The binder covers a mixed surface of loops, helices and a strand edge, where acidic side chains lie beside small nonpolar patches. The target is a response regulator transcription factor from Eubacteriales, possibly just one domain of it, and the binder is a 67-residue minibinder.

Target: MRILLINAEQDERLFATFKHEHILYDQQPESDTLDISENIYDVIVYNATKLDEKTADAVRSLRESGDMTPLLVMAGHTTARARIRILNAGADNVLMRPCQSDEILAHVNALARRPRMMQSEILTAGDLTLDRGRCVLSSNDGEVRLSGKELQLVEMFLREPGQVLPREMLHEKVWGVGRDATYNNIEVYLTLVRRKLRAVGSKAELISERGIGYYLQEAE

Starting binder: SRAEISRLPVEILRHPDSPEAEAVFRRLLRLVKASGRYSLREQVRWLYRKYRGNPRLQAAYREIMLQ

Folding the sequences together gives this model.
């Protein structure tokens, strides 16, 4: 899961849990517009200084551009009218400051449509087990440690076994939007992941869908 | 079937401007809305963003997912 944090520098303690949960995130300063240069985020957390007409206009403009990324707006001193305005502009939820960092994370997980109680550090598919907290992949013959990019790729495949994941989507999620598509980063990392699948004794295979992407074929 | 559902995005990606792509996308969106499968929701959101210049696919998403 990758998250965009807007204006998080002012309230670093509110986001302390994100580091402990190994959540991938980028940070961006607050501005008069929600200009999201990257279209790879699962949730946007907008730590707004004020909930005013400029904030509502920025949210509305984002939605009118076609960006439907789940949006959590956080604010301090606010009225019910101001919160309603932000929700009507297209925000998915409003969370009041002060709040706990685990409360912020709970709202983020809900917006990503994961059950909060079911937020697991452990993913399983066929004979594979991924411990996201330890960055460890395991199967029949033991375990191996994953790098950050290997972890991201393996997570995407384990969440969607048998589903063809487009090459462009995989590349955007791991390396970001605007990277030169002629670089063969994904194939290098898929080679590394395949080696680690064999090393743990998994019968799962990463299968190429020619011209489109890849899917994980689970062990029977 | 699960195998059929897993390949619907491939059909769209191969021929995104065809009338068949809109029909396939509408089928995929209805299945995602009905099933609640998190992984497919991520993929249909990505398709929506990728094809923001395609008014038929944009309309399909808005009608099914945002209504």

All structures and outcomes here are a structural model's predictions, plausible but never checked by experiment. Each mutant is compared with its parent, the best design so far.

## R14Q and L40F

In the binder's first helix, Arg14 forms a salt bridge with target Glu209, hydrogen bonds to the Arg210 backbone and rests against Ile212. In its third helix, Leu40 contacts target Gln163. What do R14Q and L40F do together?

The mutant is less likely to bind, by the model. Gln14 keeps only the Ile212 contact, while Phe40 meets target Glu160 and Gln163. Losing arginine's polar bonds is a plausible cost, though the mutations cannot be separated.

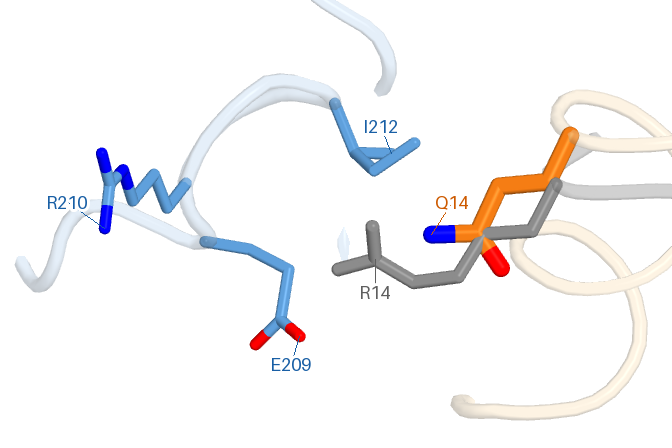
R14Q near target Glu209, Arg210 and Ile212, with the old side chain gray, the new one orange and target residues blue. Throughout, dashed lines are the polar contacts of just the one model drawn; some don't hold up in repeat predictions, and the text doesn't count them.

## R7H and R52Q

Binder Arg7, in the first helix, also pairs with target Glu209, while Arg52 sits in a loop without lasting target contact. How does R7H with R52Q fare?

The model rates binding as less likely. His7 hydrogen bonds to Glu209 and touches target Val164, and Gln52 stays unengaged. Either mutation could be responsible.

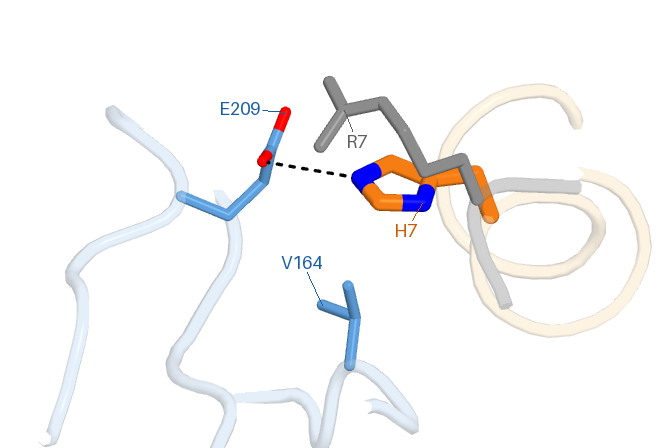
R7H with target Val164 and Glu209.

## R52L

What happens when R52L alone replaces that noncontacting loop arginine?

Binding becomes less likely, and the model cannot place the binder with confidence. The contacts offer no explanation.

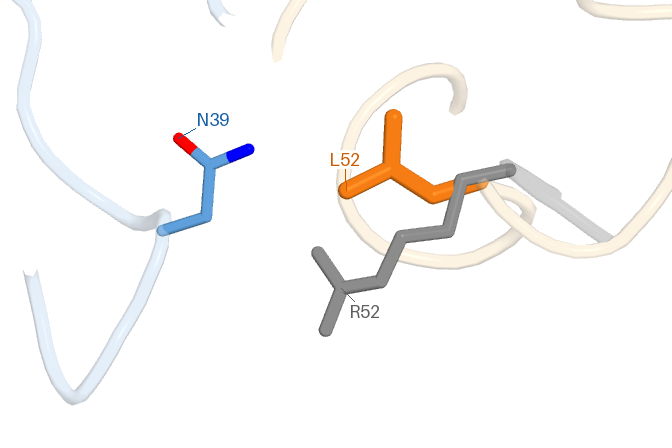
R52L with target Asn39.

## Y38R

Binder Tyr38, in the third helix, only grazes target Asp42 and Ala112. Does Y38R matter?

By the model, this mutant is far more likely to bind, and it becomes the parent. Arg38 has no stable partner, but the binder repositions: its Arg2 forms a salt bridge with target Glu160, its Arg37 lies against the same residue, and its Ile5 backbone replaces that of Ser6 in bonding to target Gln163. The benefit therefore seems indirect.

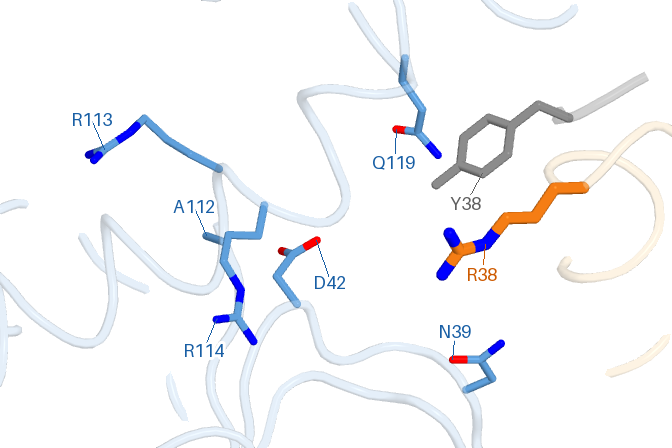
Y38R amid target Asn39, Asp42, Ala112 and Arg113.

## L40N

Binder Leu40 now lies against target Glu160 and Gln163. How does the similarly sized but polar L40N compare?

It is predicted to be less likely to bind. Asn40 hydrogen bonds to Gln163, but the pose moves, breaking binder Ile5's bond to Gln163 and binder Ser39's contact with target Arg159. An amide here may pull the binder out of a better arrangement.

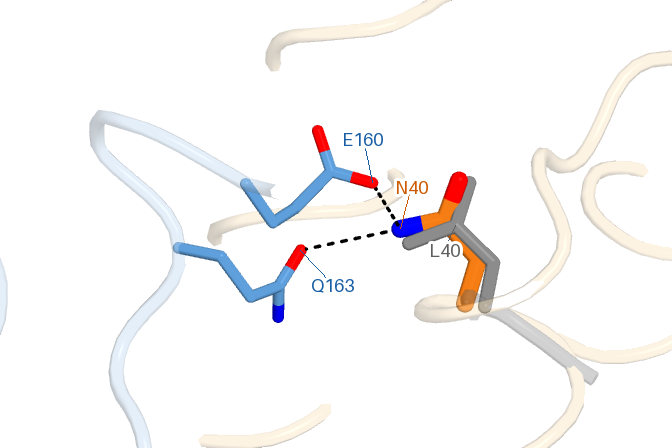
L40N with target Glu160 and Gln163, the old binder overlaid on the new pose.

## R7P

Binder Arg7 still pairs with target Glu209. What is the effect of R7P?

The modelled likelihood of binding is about the same, so the parent stays. Pro7 makes no lasting contact, the pose shifts and binder Ile5 loses its hydrogen bond. This salt bridge appears dispensable.

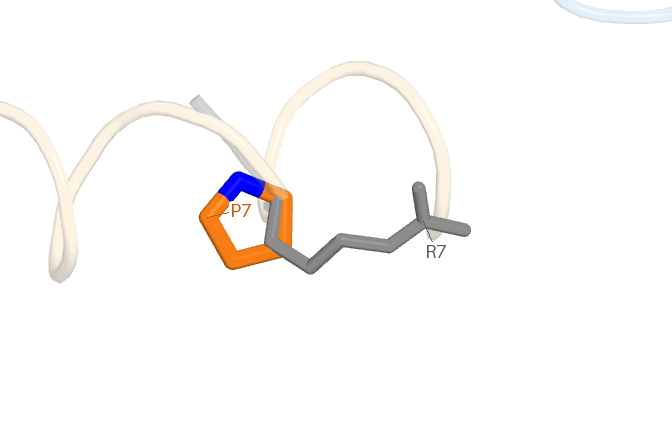
R7P, with the old binder overlaid on the new pose and no target residue near enough to draw.

## L13F and R49E

Binder Leu13, in the first helix, nestles against target Pro166 and Ile212, and Arg49, in the third, touches target Glu38. What comes of L13F with R49E?

The model finds the pair much less likely to bind. Phe13 keeps both partners, whereas Glu49 loses contact. A negative charge near the target's acidic residues may be repelled, though the larger ring could also fit poorly.

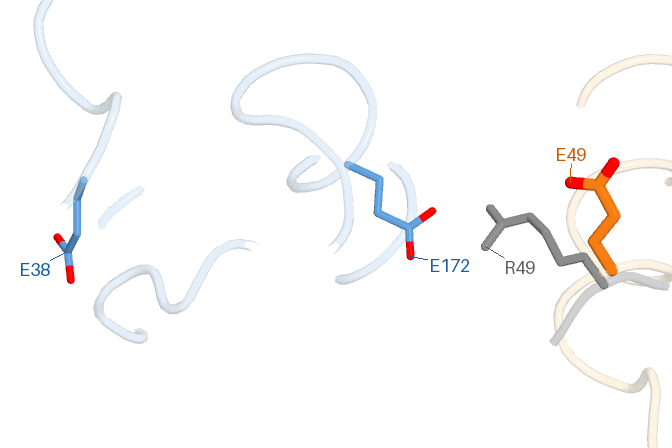
R49E with target Glu38 and Glu172.

## S6N and P9F

In the binder's first helix, Ser6 brushes target Gly162, Gln163 and Val164, and Pro9 just reaches Gln163. What do S6N and P9F change?

Together they make binding more likely, by the model, and both are carried forward. Asn6 sits against Gln163 and hydrogen bonds to the Val164 backbone, while Phe9 covers target Pro166. The larger side chains probably fill unused space, outweighing a few contacts lost elsewhere, but their separate shares are unknown.

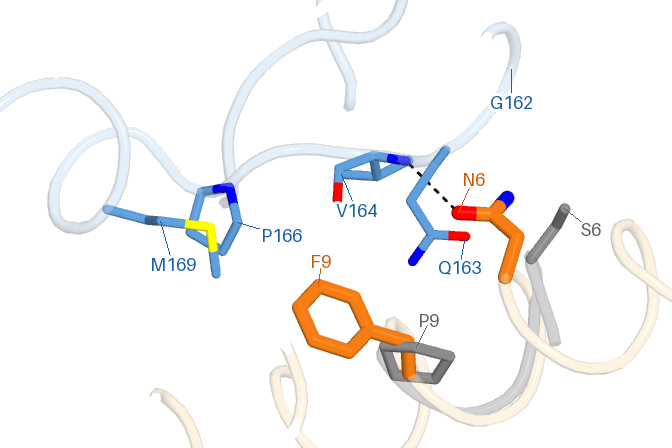
S6N and P9F along target Gln163, Val164 and Pro166, the old binder overlaid on the new pose.

## R37H and E42L

From a binder loop, Arg37 forms a salt bridge with target Glu160 and hydrogen bonds to the Arg159 backbone. Binder Glu42, in the third helix, skims target Asn39. How does R37H with E42L perform?

Binding is less likely in the model. Leu42 reaches target Glu38, Gly66 and Asp67, but His37 holds nothing, and binder Leu40 and Gln43 each lose a contact. The new packing may not repay the lost arginine bonds.

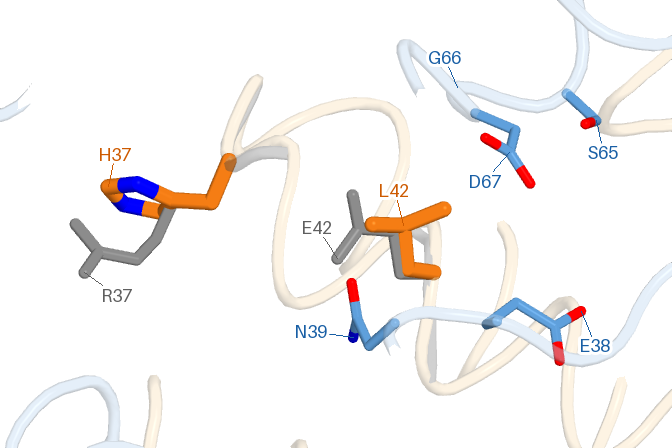
E42L and R37H, with target Glu38, Gly66 and Asp67 and the old binder overlaid on the new pose.

## R45Q and K50D

Along the binder's third helix, Arg45 touches target Ser37 and Lys50 forms a salt bridge with target Glu168. What follows from R45Q and K50D?

The parent remains the likelier binder, by the model. Neither new residue keeps a contact, and the pose shifts. Aspartate may be repelled by Glu168, although R45Q could contribute.

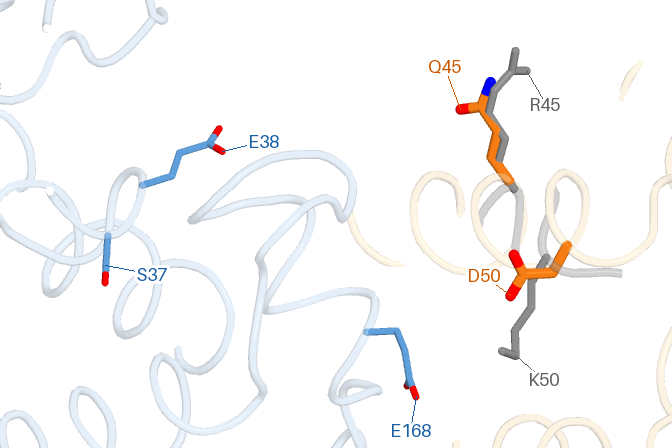
R45Q and K50D with target Ser37, Glu38 and Glu168.

## L40H and K50L

Binder Leu40 rests on target Glu160 and Gln163, with Lys50 paired to target Glu168. What about L40H and K50L?

The predicted chance of binding falls sharply. His40 still touches Glu160 and hydrogen bonds to Gln163, but Leu50 has no partner, and the shifted binder lifts its Leu13 off target Pro166. The lost salt bridge and a polar side chain at position 40 may both cost something.

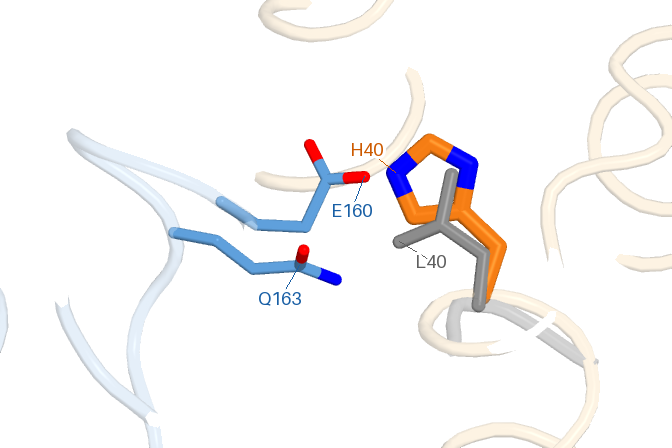
L40H with target Glu160 and Gln163, the old binder overlaid on the new pose.

## V10N

Binder Val10, in the first helix, lies against target Val164. Where does V10N leave the design?

It is far less likely to bind, by the model. Asn10 leaves Val164 for target Ile212, and binder Arg37 loses its bond to the target backbone, though binder Arg2 and Asn6 gain such bonds. An amide probably suits this nonpolar patch poorly.

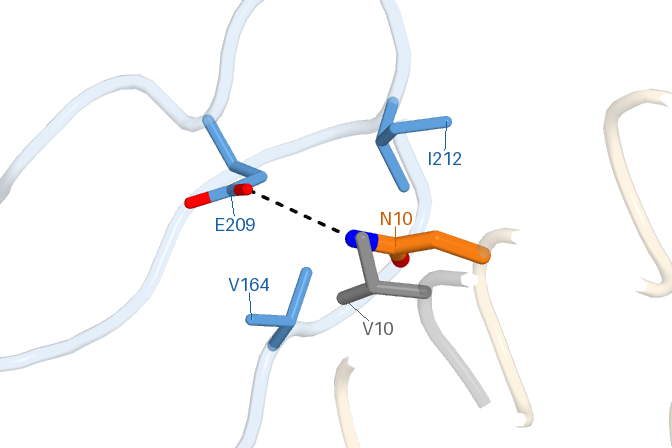
V10N with target Val164, Glu209 and Ile212.

## R37N

Binder Arg37 holds target Glu160 and the Arg159 backbone. Is R37N an equivalent?

The model makes this mutant less likely to bind. Asn37 offers only a hydrogen bond to Glu160, and binder Ser39 loses its own bond there. As with histidine, arginine's reach and charge seem to be missed.

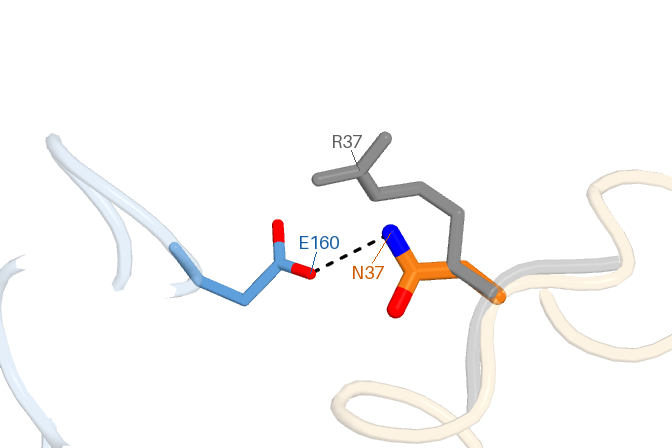
R37N with target Glu160, the old binder overlaid on the new pose.

## L40A

What if L40A trims the binder leucine that touches target Glu160 and Gln163?

Mutant and parent are about equally likely to bind, by the model, so leucine stays. The Ala40 backbone hydrogen bonds to Glu160, and binder Asn6 gains a bond to Gln163 as binder Gln43 lets go. Bulk seems optional here, suggesting that asparagine's drawback is its polarity.

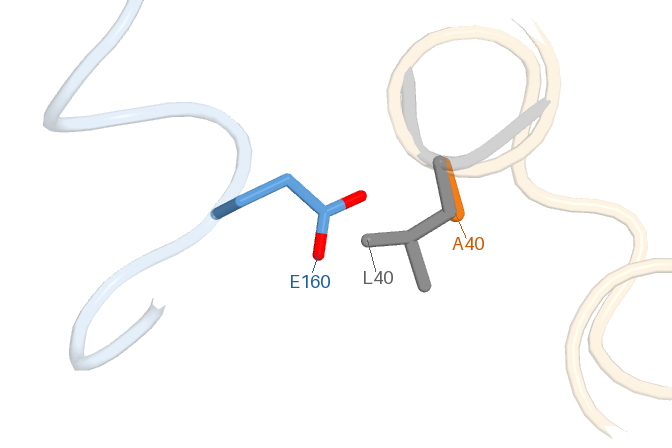
L40A with target Glu160, the old binder overlaid on the new pose.

## R14E

Binder Arg14 engages target Glu209, the Arg210 backbone and Ile212. What does reversing its charge with R14E do?

It lowers the modelled likelihood of binding. Like glutamine earlier, Glu14 retains only Ile212. This single mutation suggests that arginine's polar bonds matter, perhaps with added repulsion from Glu209.

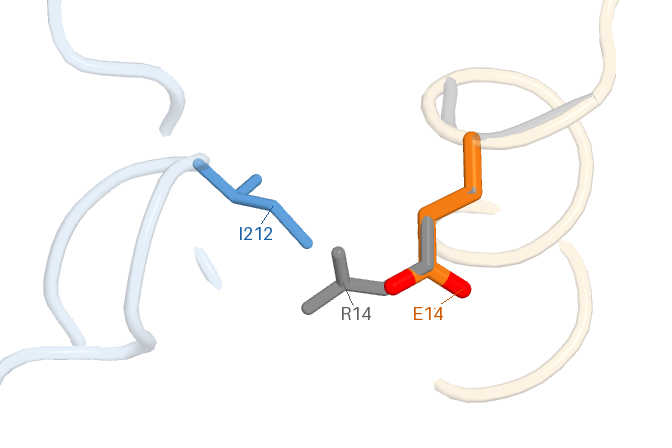
R14E with target Ile212, the old binder overlaid on the new pose.

## Q43Y

Binder Gln43, in the third helix, hydrogen bonds to target Gln163 and touches Met169. How does Q43Y turn out?

The mutant is more likely to bind, by the model, and becomes the parent. Tyr43 gives up the hydrogen bond but spans target Glu160, Gln163, Leu165 and Met169, while binder Arg2 and Asn6 gain contacts. The broad ring probably fills this partly nonpolar site better.

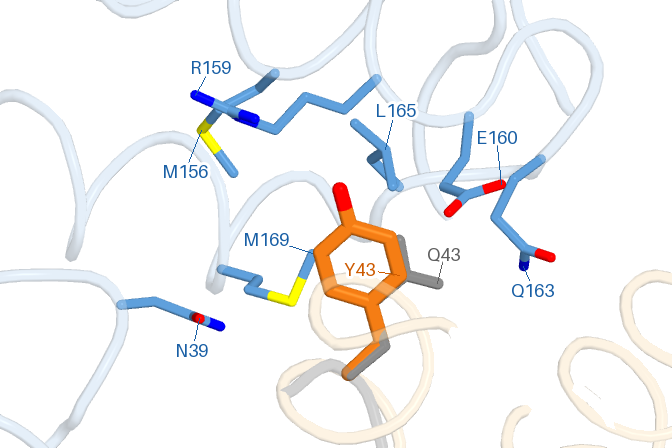
Q43Y among target Glu160, Gln163, Leu165 and Met169, the old binder overlaid on the new pose.

## F9Q

Binder Phe9 covers target Pro166. What is the result of F9Q?

The model judges binding much less likely. Gln9 hydrogen bonds to target Gln163 and the Val164 backbone but leaves Pro166. Binder Asn6 loses Gln163, and binder Val10 loses Val164. The new bonds apparently cannot replace the ring's packing, and may compete with Asn6.

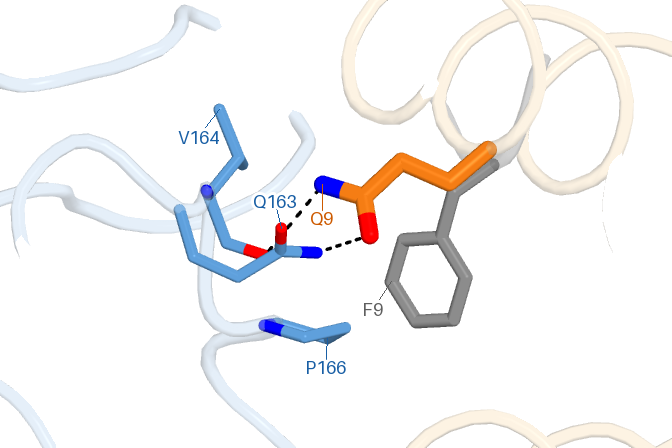
F9Q with target Gln163, Val164 and Pro166.

## The overall best design

The best design carries S6N, P9F, Y38R and Q43Y. By the model, it is far more likely to bind than the start, and its interface is confidently predicted.

Final binder: SRAEINRLFVEILRHPDSPEAEAVFRRLLRLVKASGRRSLREYVRWLYRKYRGNPRLQAAYREIMLQ

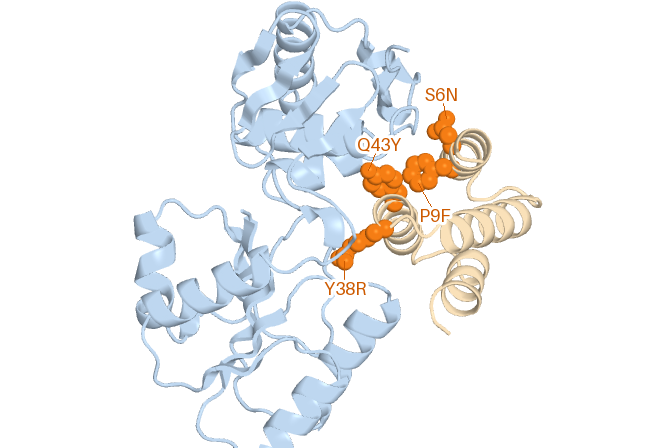
The final complex, with the target pale blue, the binder pale orange and side chains that differ from the start as orange spheres.

## What this target wants

The predictions favor nonpolar packing around target Val164, Leu165, Pro166, Met169 and Ile212. Binder Phe9, Val10 and Tyr43 have the clearest support, with Asn6 bonding to the target backbone alongside. Binder Leu13 and Trp46 also cover this area, though neither is tested alone.

Around that center, they favor positive side chains facing target acids: binder Arg14 at Glu209, Arg37 at Glu160 and, less certainly, Arg49 at Asp35 and Lys50 at Glu168. Arginine is also preferred at binder positions 38 and 52, for reasons their own contacts do not reveal. Position 7 tolerates proline, and position 40 accepts leucine or alanine.

The model argues against amides at binder positions 9, 10 and 40, against shortening Arg37, and against negative charges facing the target's acidic residues.